# Mutating a nanobody against a tetratricopeptide repeat protein

The starting design was a 115-residue nanobody (VHH), modelled against the C-terminal helices of a tetratricopeptide repeat protein from Actinomycetes. All structures and outcomes here were predicted rather than measured, and real binding may differ.

Target sequence: MLLWPIRWRTPRAAIDLGDRLSSRGDLDGALRAFQRAMDSNDYHCRPGGAWWMANLLKRQGDRDAAQACYQRAIDSRHEAWAPRAATDLADMLIEQGHTAMACSYYQLAITYGDPANPDSIWARRAQERLDALLARPDD

Starting nanobody: EVQLVESGGGLVQTGDSLRLSCAASGSIASFDLTAWFRQAPGKQRELVARVDNLGRTNYADFAKVRFTISRDTAKQTVYLQMSSLRPEDTAVYYCAVLFDFGLYWGQGTQVTVSS

The predicted pose of the binder on its target:
């Protein structure tokens, strides 16, 4: 196996390519690049790719597909991507009026990310948003 | 599905202590979140204290020194121990739970702190 041609096809390179293609408006190319990262065995890039794809699908208005991709990142239990994806999915559910479900995903972000950890900015954000939601009257 | 009953409220004096109880109809160890909120007349409901399914706690700034949340899994009861009570702590106190994608509230218990 030749190391040189494979190195620039790494899962991290696929994420970087997807980001660049998205910035240029090549959305089909970006989706394919993120899919390569999601299909990899890389511990960091598989959930990272799922998050990147979810974000792009959300921007395209495909909320069902975005939710499925966010859920893949959440299910990875990755210490950074799972809390981030759970927070973003909860935000999207709020926009759809699914408040109780969103509260559960904010709590998952808090649980997986630990808001006392200074690197867990998404867990802290999720805690702030959950607390604000629970402070509001139900109807 | 989950029923919550708060108790332990009442009329007390400034500086007193009080323990609120929240009895749950389900297994409190399985709840994703249990929290105490309070609502004073004419004000919005606000977080007092919370505990997650890992036992980690968090407190509002006004409660951080004076209040303690705890759980008794044998009695399926969550407590709020309040110390050094002040008139501004006067409110209805509510227990809240997140479980199985549902949000559940108790009916509340009144705490009144006189000068």
């Amino acid at each position: 196996m030749l190391l040189w041609p494979i190195r620039w096809r790494t899962p991290r390179a696929a994420i970087d390519l997807g980001d660049r293609l998205s910035s240029r408006g090549d959305l089909d190319g970006a989706l394919r690049a993120f899919q390569r990262a999601m299909d990899s065995n890389d511990y960091h890039c598989r959930p990272g790719g799922a998050w990147w794809m979810a974000n792009l699908l959300k921007r395209q208005g495909d909320r069902d597909a975005a939710q499925a991709c966010y859920q893949r990142a959440i299910d990875s239990r990755h210490e950074a991507w799972a809390p981030r994806a759970a927070t973003d999915l909860a935000d999207m559910l709020i926009e759809q009026g699914h408040t109780a479900m969103a509260c559960s995903y904010y709590q998952l972000a808090i649980t997986y990310g630990d808001p006392a950890n200074p690197d867990s900015i998404w867990a802290r954000r999720a805690q702030e948003r959950l607390d604000a939601l629970l402070a509001r009257p139900d109807d | 599905e989950v029923q919550l009953v708060e108790s332990g409220g009442g009329l007390v004096q400034t500086g007193d202590s009080l323990r609120l109880s929240c009895a749950a109809s389900g297994s409190i160890a399985s709840f994703d979140l249990t929290a105490w909120f309070r609502q004073a007349p004419g004000k919005q409901r606000e977080l007092v204290a919370r505990v997650d399914n890992l036992g980690r706690t968090n407190y509002a700034d006004f409660a951080k020194v004076r209040f303690t949340i705890s759980r008794d899994t044998a009695k399926q009861t969550v407590y709020l121990q309040m110390s050094s009570l002040r008139p501004e702590d006067t409110a209805v106190y509510y227990c809240a739970v997140l479980f199985d994608f549902g949000l559940y509230w108790g009916q509340g218990t009144q705490v009144t702190v006189s000068s």

Numbering runs sequentially along each chain, not by an antibody scheme. In CDR3, Leu98 lay against target Cys103 and Leu130, and Phe101 against target Met101, Ser104 and Tyr105. Binder Phe37, Leu103 and Trp105 gathered around target Leu134, while binder Arg45 hydrogen-bonded to the backbone there. In CDR2, Arg50 and Arg56 formed salt bridges with target Asp131 and Asp114, respectively.

Each design was built from and compared with the best one so far, called the baseline.

## Design 1: L54Y and F101Y

Binder Leu54 had rested on target Thr111, and binder Phe101 on target Met101, Ser104 and Tyr105. The double mutant was classified as affinity-reducing in the prediction and was dropped. No reliable pose emerged, and neither tyrosine could be blamed individually.

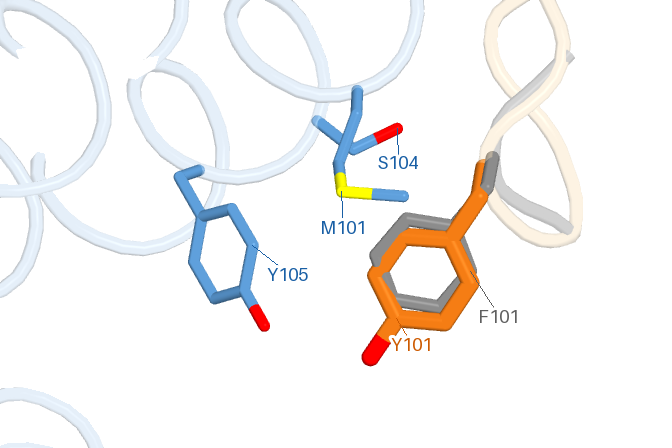
F101Y beside target Met101, Ser104 and Tyr105, with the old side chain gray, the new one orange and target residues blue. Each close-up shows one of several predicted models, with close polar atoms joined by dashes; the discussion ignores those that don't recur across predictions.

## Design 2: L33F and F101W

Leu33 in CDR1, which touched target Gln107, was mutated along with binder Phe101. The variant looked like a worse binder than the baseline in the model. Its placement was uncertain, but both side chains had grown, so crowding was plausible.

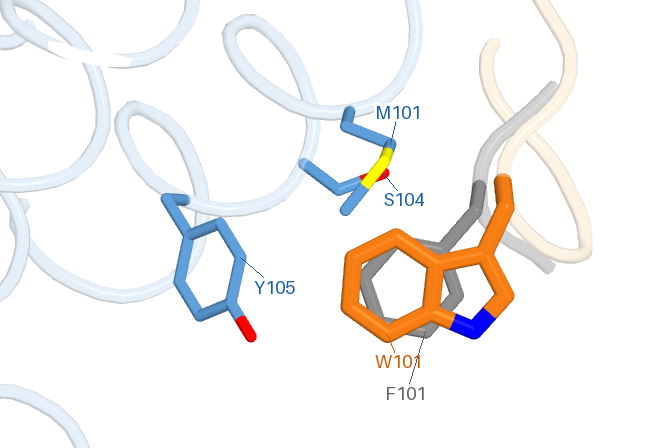
F101W with target Met101, Ser104 and Tyr105.

## Design 3: A29S

Ala29 in CDR1 had no consistent contact with the target. A29S was logged as likely on par with the baseline in predicted binding and was not kept. Serine found no steady partner either, which probably explained the indifference.

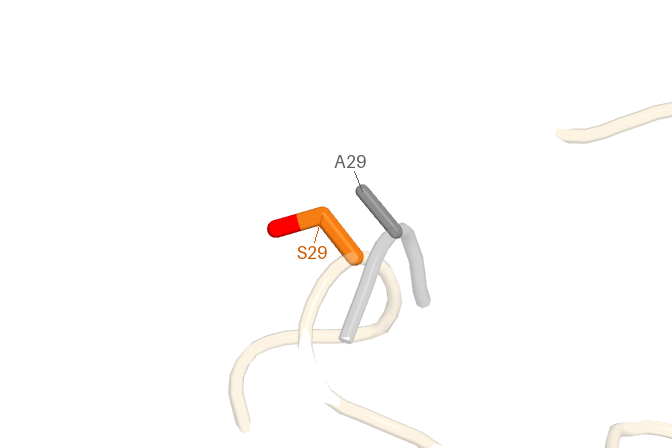
A29S, with no target residue near enough to draw.

## Design 4: L54T and L98F

Binder Leu54 had met target Thr111, and binder Leu98 had met target Cys103 and Leu130. The predicted classification was strongly affinity-reducing. The model settled on no pose. A rigid ring may have overfilled the space at binder position 98, although the shorter threonine could also have contributed.

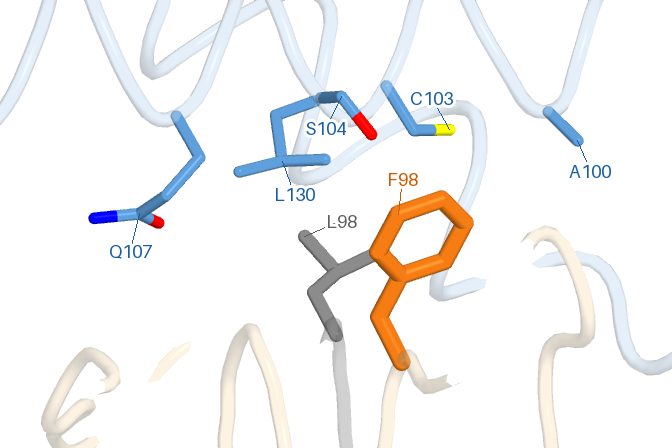
L98F among target Cys103, Ser104, Gln107 and Leu130.

## Design 5: D32G

Asp32 in CDR1 only grazed target Gln107. As modelled, the D32G variant looked like a far worse binder than the baseline and lacked a dependable pose. So faint a contact did not explain the loss; glycine may have made the loop too flexible.

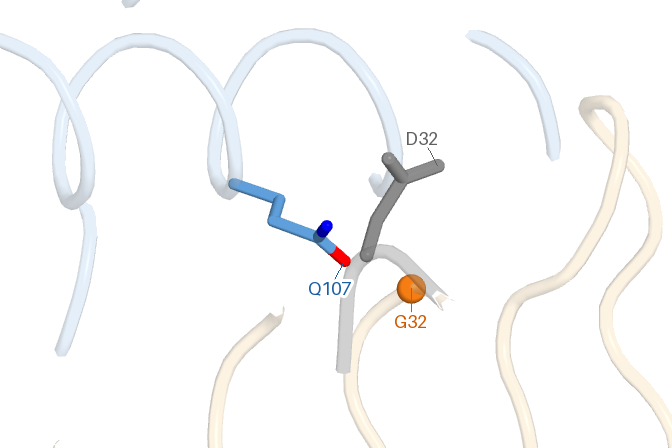
D32G near target Gln107.

## Design 6: N58E

Asn58 in CDR2 sat at the edge of target Gln127. The logged prediction for N58E was a looser binder than the baseline. New contacts could not be assigned. The added negative charge may have been unwelcome on a target face carrying Asp114 and Asp131.

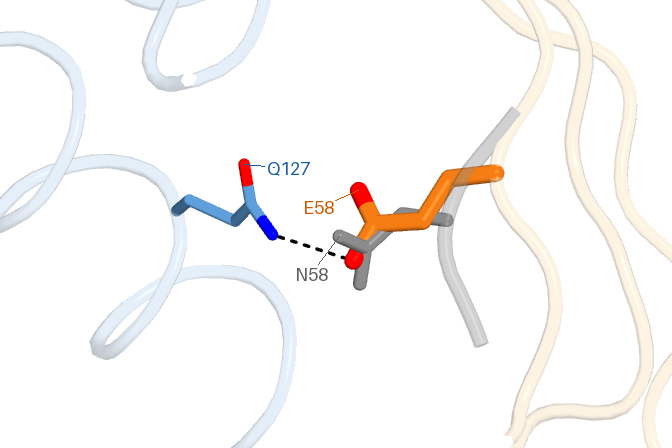
N58E near target Gln127.

## Design 7: L103I

Leu103 in CDR3 leaned on target Leu134. The L103I mutant was predicted to be affinity-enhancing and became the baseline. Isoleucine kept that contact and also reached target Ala100 and Cys103. Moving the branch closer to the backbone apparently fitted this nonpolar patch better without adding bulk.

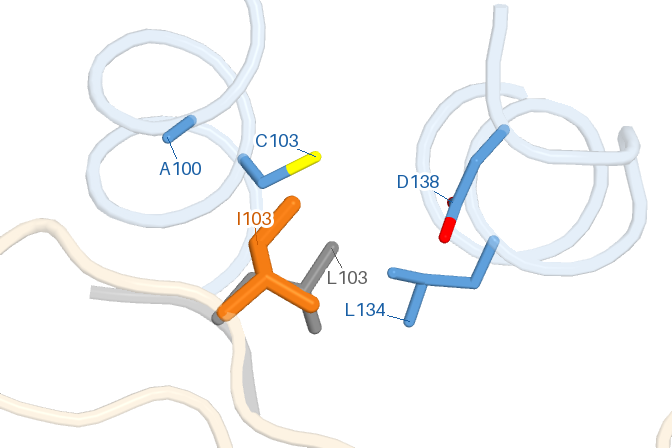
L103I with target Ala100, Cys103 and Leu134.

## Design 8: R50L

In the new baseline, binder Arg50 paired with target Asp131 and hydrogen-bonded to target Gln107 and Gln127. The R50L variant looked like a much worse binder in the prediction and could not be placed reliably. Leucine offers neither charge nor side-chain hydrogen bonds, so losing this polar network was the likely cause.

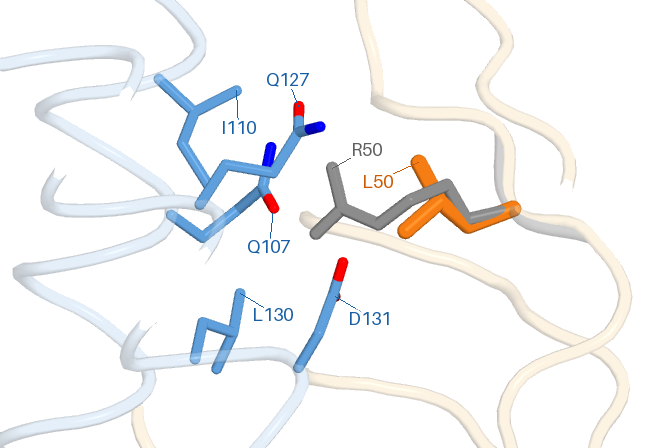
R50L laid onto the earlier design's pose, with target Gln107, Gln127 and Asp131.

## Design 9: N58D, F99Y, G102N and I103L

Binder Asn58 had brushed target Gln127, and binder Gly102 had brushed target Ala100 and Ser104. Binder Phe99 had no steady partner, while Ile103 covered target Ala100, Cys103 and Leu134. The variant was logged with looser expected binding than the baseline.

Binder Asp58 gained a hydrogen bond to target Gln127, and Tyr99 and Asn102 added no contacts. Binder Leu103 held only target Leu134. Elsewhere, binder Arg50 lost its bond to target Gln107, and Arg56 its packing on target Asp114. Undoing L103I probably contributed to the decline.

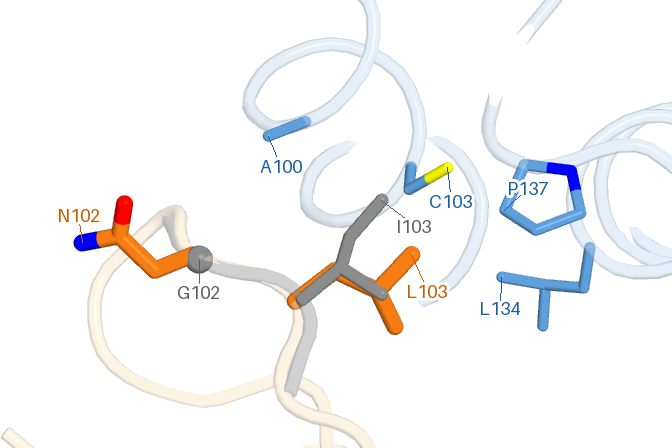
I103L and G102N with target Ala100, Cys103 and Leu134.

## Design 10: L98Y and I103W

Binder Leu98 touched target Cys103, Gln107 and Leu130, next to the patch covered by binder Ile103. The computed classification was strongly affinity-reducing, with no trustworthy pose. Large aromatics may not have fitted where compact aliphatic side chains had.

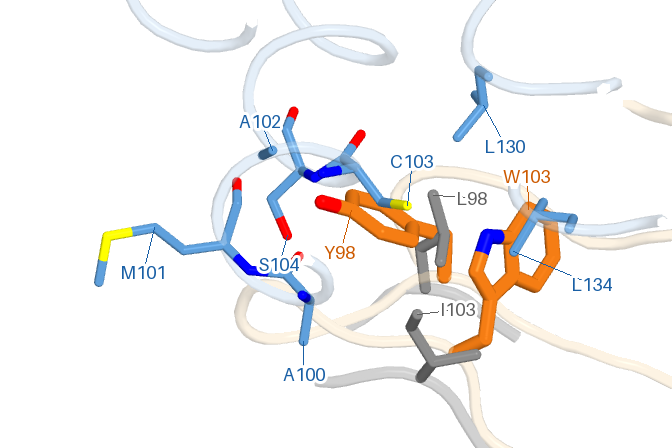
L98Y and I103W laid onto the earlier design's pose, with target Ala100, Cys103, Leu130 and Leu134.

## Design 11: L33Y and N58Y

Binder Leu33 lay on target Gln107, and binder Asn58 skimmed target Gln127. The modelled variant looked like a far worse binder than the baseline. Its contacts were unresolved. As in design 2, a ring at binder position 33 was a suspect, though it was not tested alone.

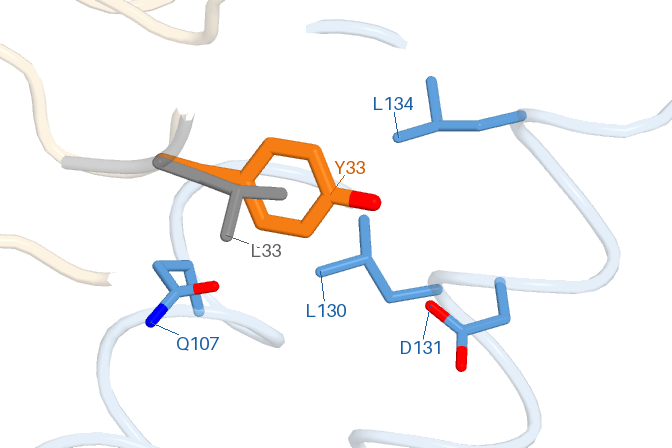
L33Y with target Gln107, Leu130, Asp131 and Leu134.

## Design 12: D32Q and I103K

Binder Asp32 lightly met target Gln107, while binder Ile103 sat on target Ala100, Cys103 and Leu134. The logged prediction was a much looser binder than the baseline, without a settled pose. Burying lysine's charge in a nonpolar patch would be costly, and design 5 suggested that replacing Asp32 could also hurt.

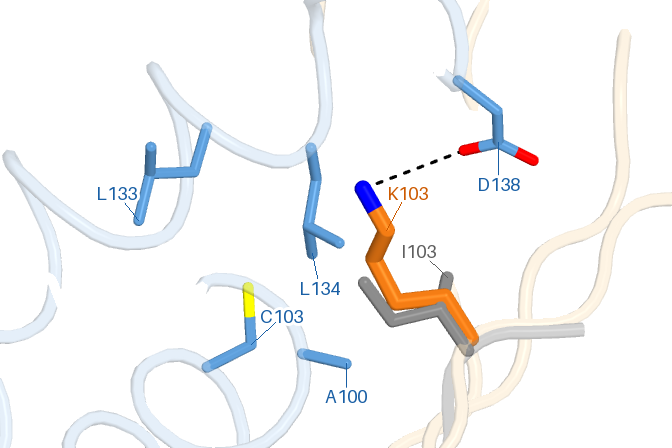
I103K with target Ala100, Cys103, Leu134 and Asp138.

## Design 13: L33M, D52S, L54N and G102N

Binder Leu33 and Leu54 rested on target Gln107 and Thr111, respectively. Binder Asp52 grazed those same residues, and Gly102 grazed target Ala100 and Ser104. The mutant was predicted to be strongly affinity-enhancing, and all four mutations joined L103I in the baseline.

Binder Met33 stayed on target Gln107, which now hydrogen-bonded to binder Ser52 instead of Arg50. That arginine gained packing on target Ile110. Binder Asn54 kept the contact with target Thr111 and added a hydrogen bond to its backbone, while binder Asn102 had no steady partner. Better polar pairing by CDR2 was a plausible reason, but no single mutation could be credited.

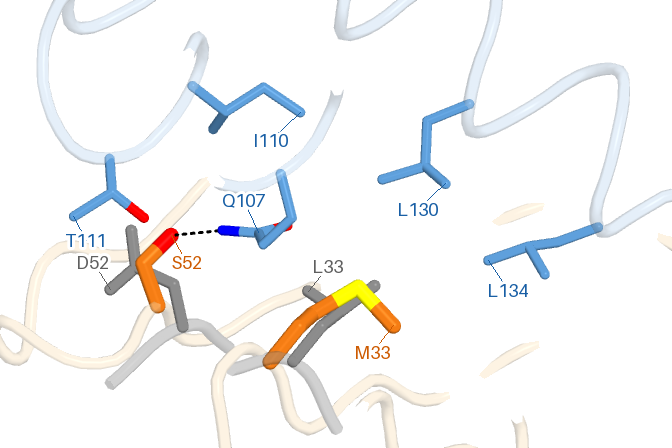
L33M and D52S with target Gln107, Ile110 and Thr111.

## Design 14: M33F, S52D, N58Y and I103L

Binder Met33 and Ser52 engaged target Gln107, and binder Ile103 covered its nonpolar patch. Binder Asn58 skirted target Ile110, Gln127 and the stretch from Asp114 to Ala116. In the model, this variant looked like a far worse binder than the baseline. No clear pose formed. Reversing two adopted mutations and adding two rings left several possible causes.

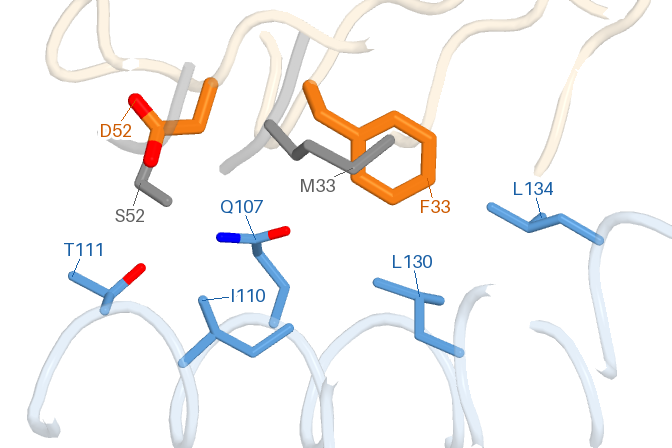
M33F and S52D with target Gln107, Ile110 and Thr111.

## Design 15: D32Q, M33T, N53L and R56K

Binder Arg56 paired with target Asp114 and bonded to the backbone of target Thr111, while binder Met33 lay on target Gln107. Binder Asp32 and Asn53 made only glancing contacts, both including target Thr111. The variant was logged with far looser predicted binding and an uncertain pose. Lysine keeps the charge but may not span both of arginine's partners; the other mutations could equally have mattered.

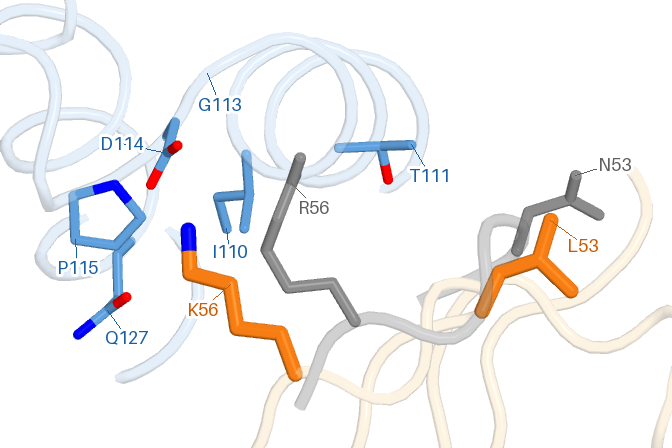
R56K and N53L with target Ile110, Thr111 and Asp114.

## Design 16: L98I and F101Y

Binder Leu98 touched target Cys103, Gln107 and Leu130, and binder Phe101 touched target Met101, Ser104 and Tyr105. The predicted classification was affinity-enhancing, and both mutations entered the baseline.

Binder Ile98 traded target Gln107 for Ser104, binder Tyr101 kept the ring's partners, and binder Met33 now reached target Leu134. Subtle repacking was the likely benefit. F101Y had also appeared in design 1, so that loss may have reflected L54Y or the different surrounding sequence.

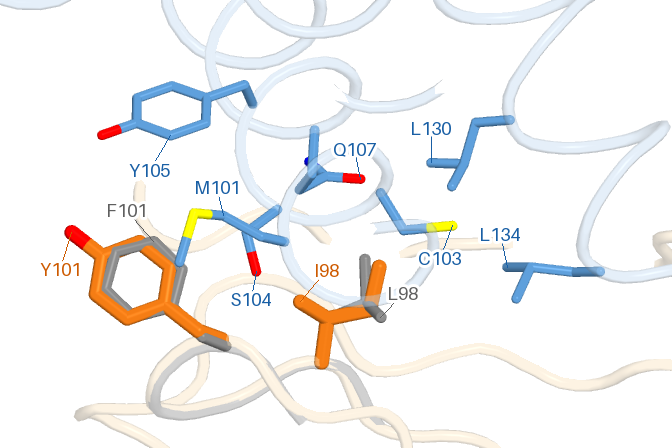
L98I and F101Y with target Met101, Cys103, Ser104, Tyr105 and Leu130.

## Design 17: I98L and Y101P

Binder Ile98 sat on target Cys103, Ser104 and Leu130, and binder Tyr101 on target Met101, Ser104 and Tyr105. The variant looked like a far worse binder than the baseline in the prediction, and its position was unresolved. Leucine had been tolerated at position 98, so suspicion fell on proline, which removed the aromatic ring and could have distorted CDR3.

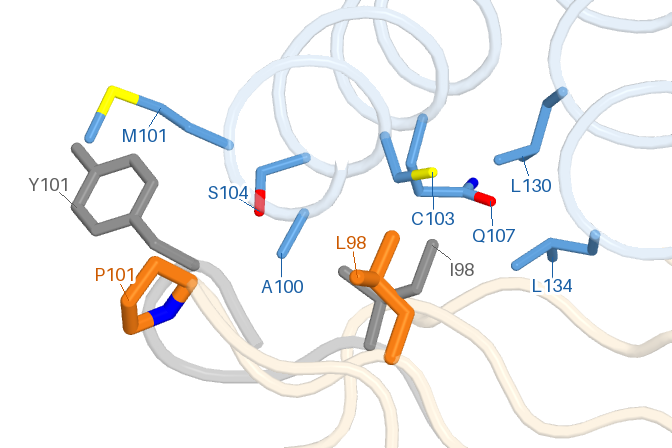
I98L and Y101P with target Met101, Cys103, Ser104 and Leu130.

## The final design

Design 16 was the best overall, carrying L33M, D52S, L54N, L98I, F101Y, G102N and L103I. It was predicted to bind far better than the starting design, and its interface was modelled with confidence.

Final nanobody: EVQLVESGGGLVQTGDSLRLSCAASGSIASFDMTAWFRQAPGKQRELVARVSNNGRTNYADFAKVRFTISRDTAKQTVYLQMSSLRPEDTAVYYCAVIFDYNIYWGQGTQVTVSS

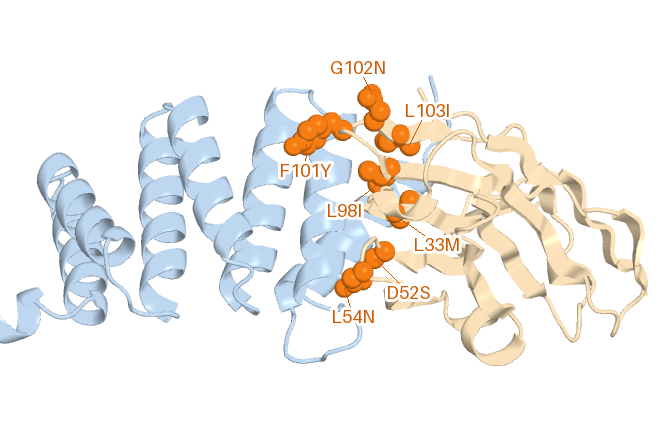
The final complex, with the target pale blue, the binder pale orange and side chains that differ from the start as orange spheres.

## What this target wants from a binder

The predictions favored compact hydrophobic side chains against target Ala100, Cys103, Leu130 and Leu134. Isoleucine suited binder position 103, where it was tested alone, and appeared to suit position 98. Framework Phe37 and Trp105 completed the packing around target Leu134, and an aromatic ring at binder position 101 covered target Met101, Ser104 and Tyr105.

Around that patch, the favored design kept binder Arg50 and Arg56 opposite target Asp131 and Asp114, with binder Arg45 bonding to the target backbone. Flexible Met33 and small, polar Ser52 and Asn54 on the binder were favored as part of a group, facing target Gln107 and Thr111.

The predictions argued against leucine at binder position 50, glutamate at 58 and glycine at 32, even though the residues replaced at 32 and 58 hardly met the target. With less certainty, because these mutations came in combinations, they also disfavored aromatics at 33, 58 and 98, tryptophan or lysine at 103, and proline at 101.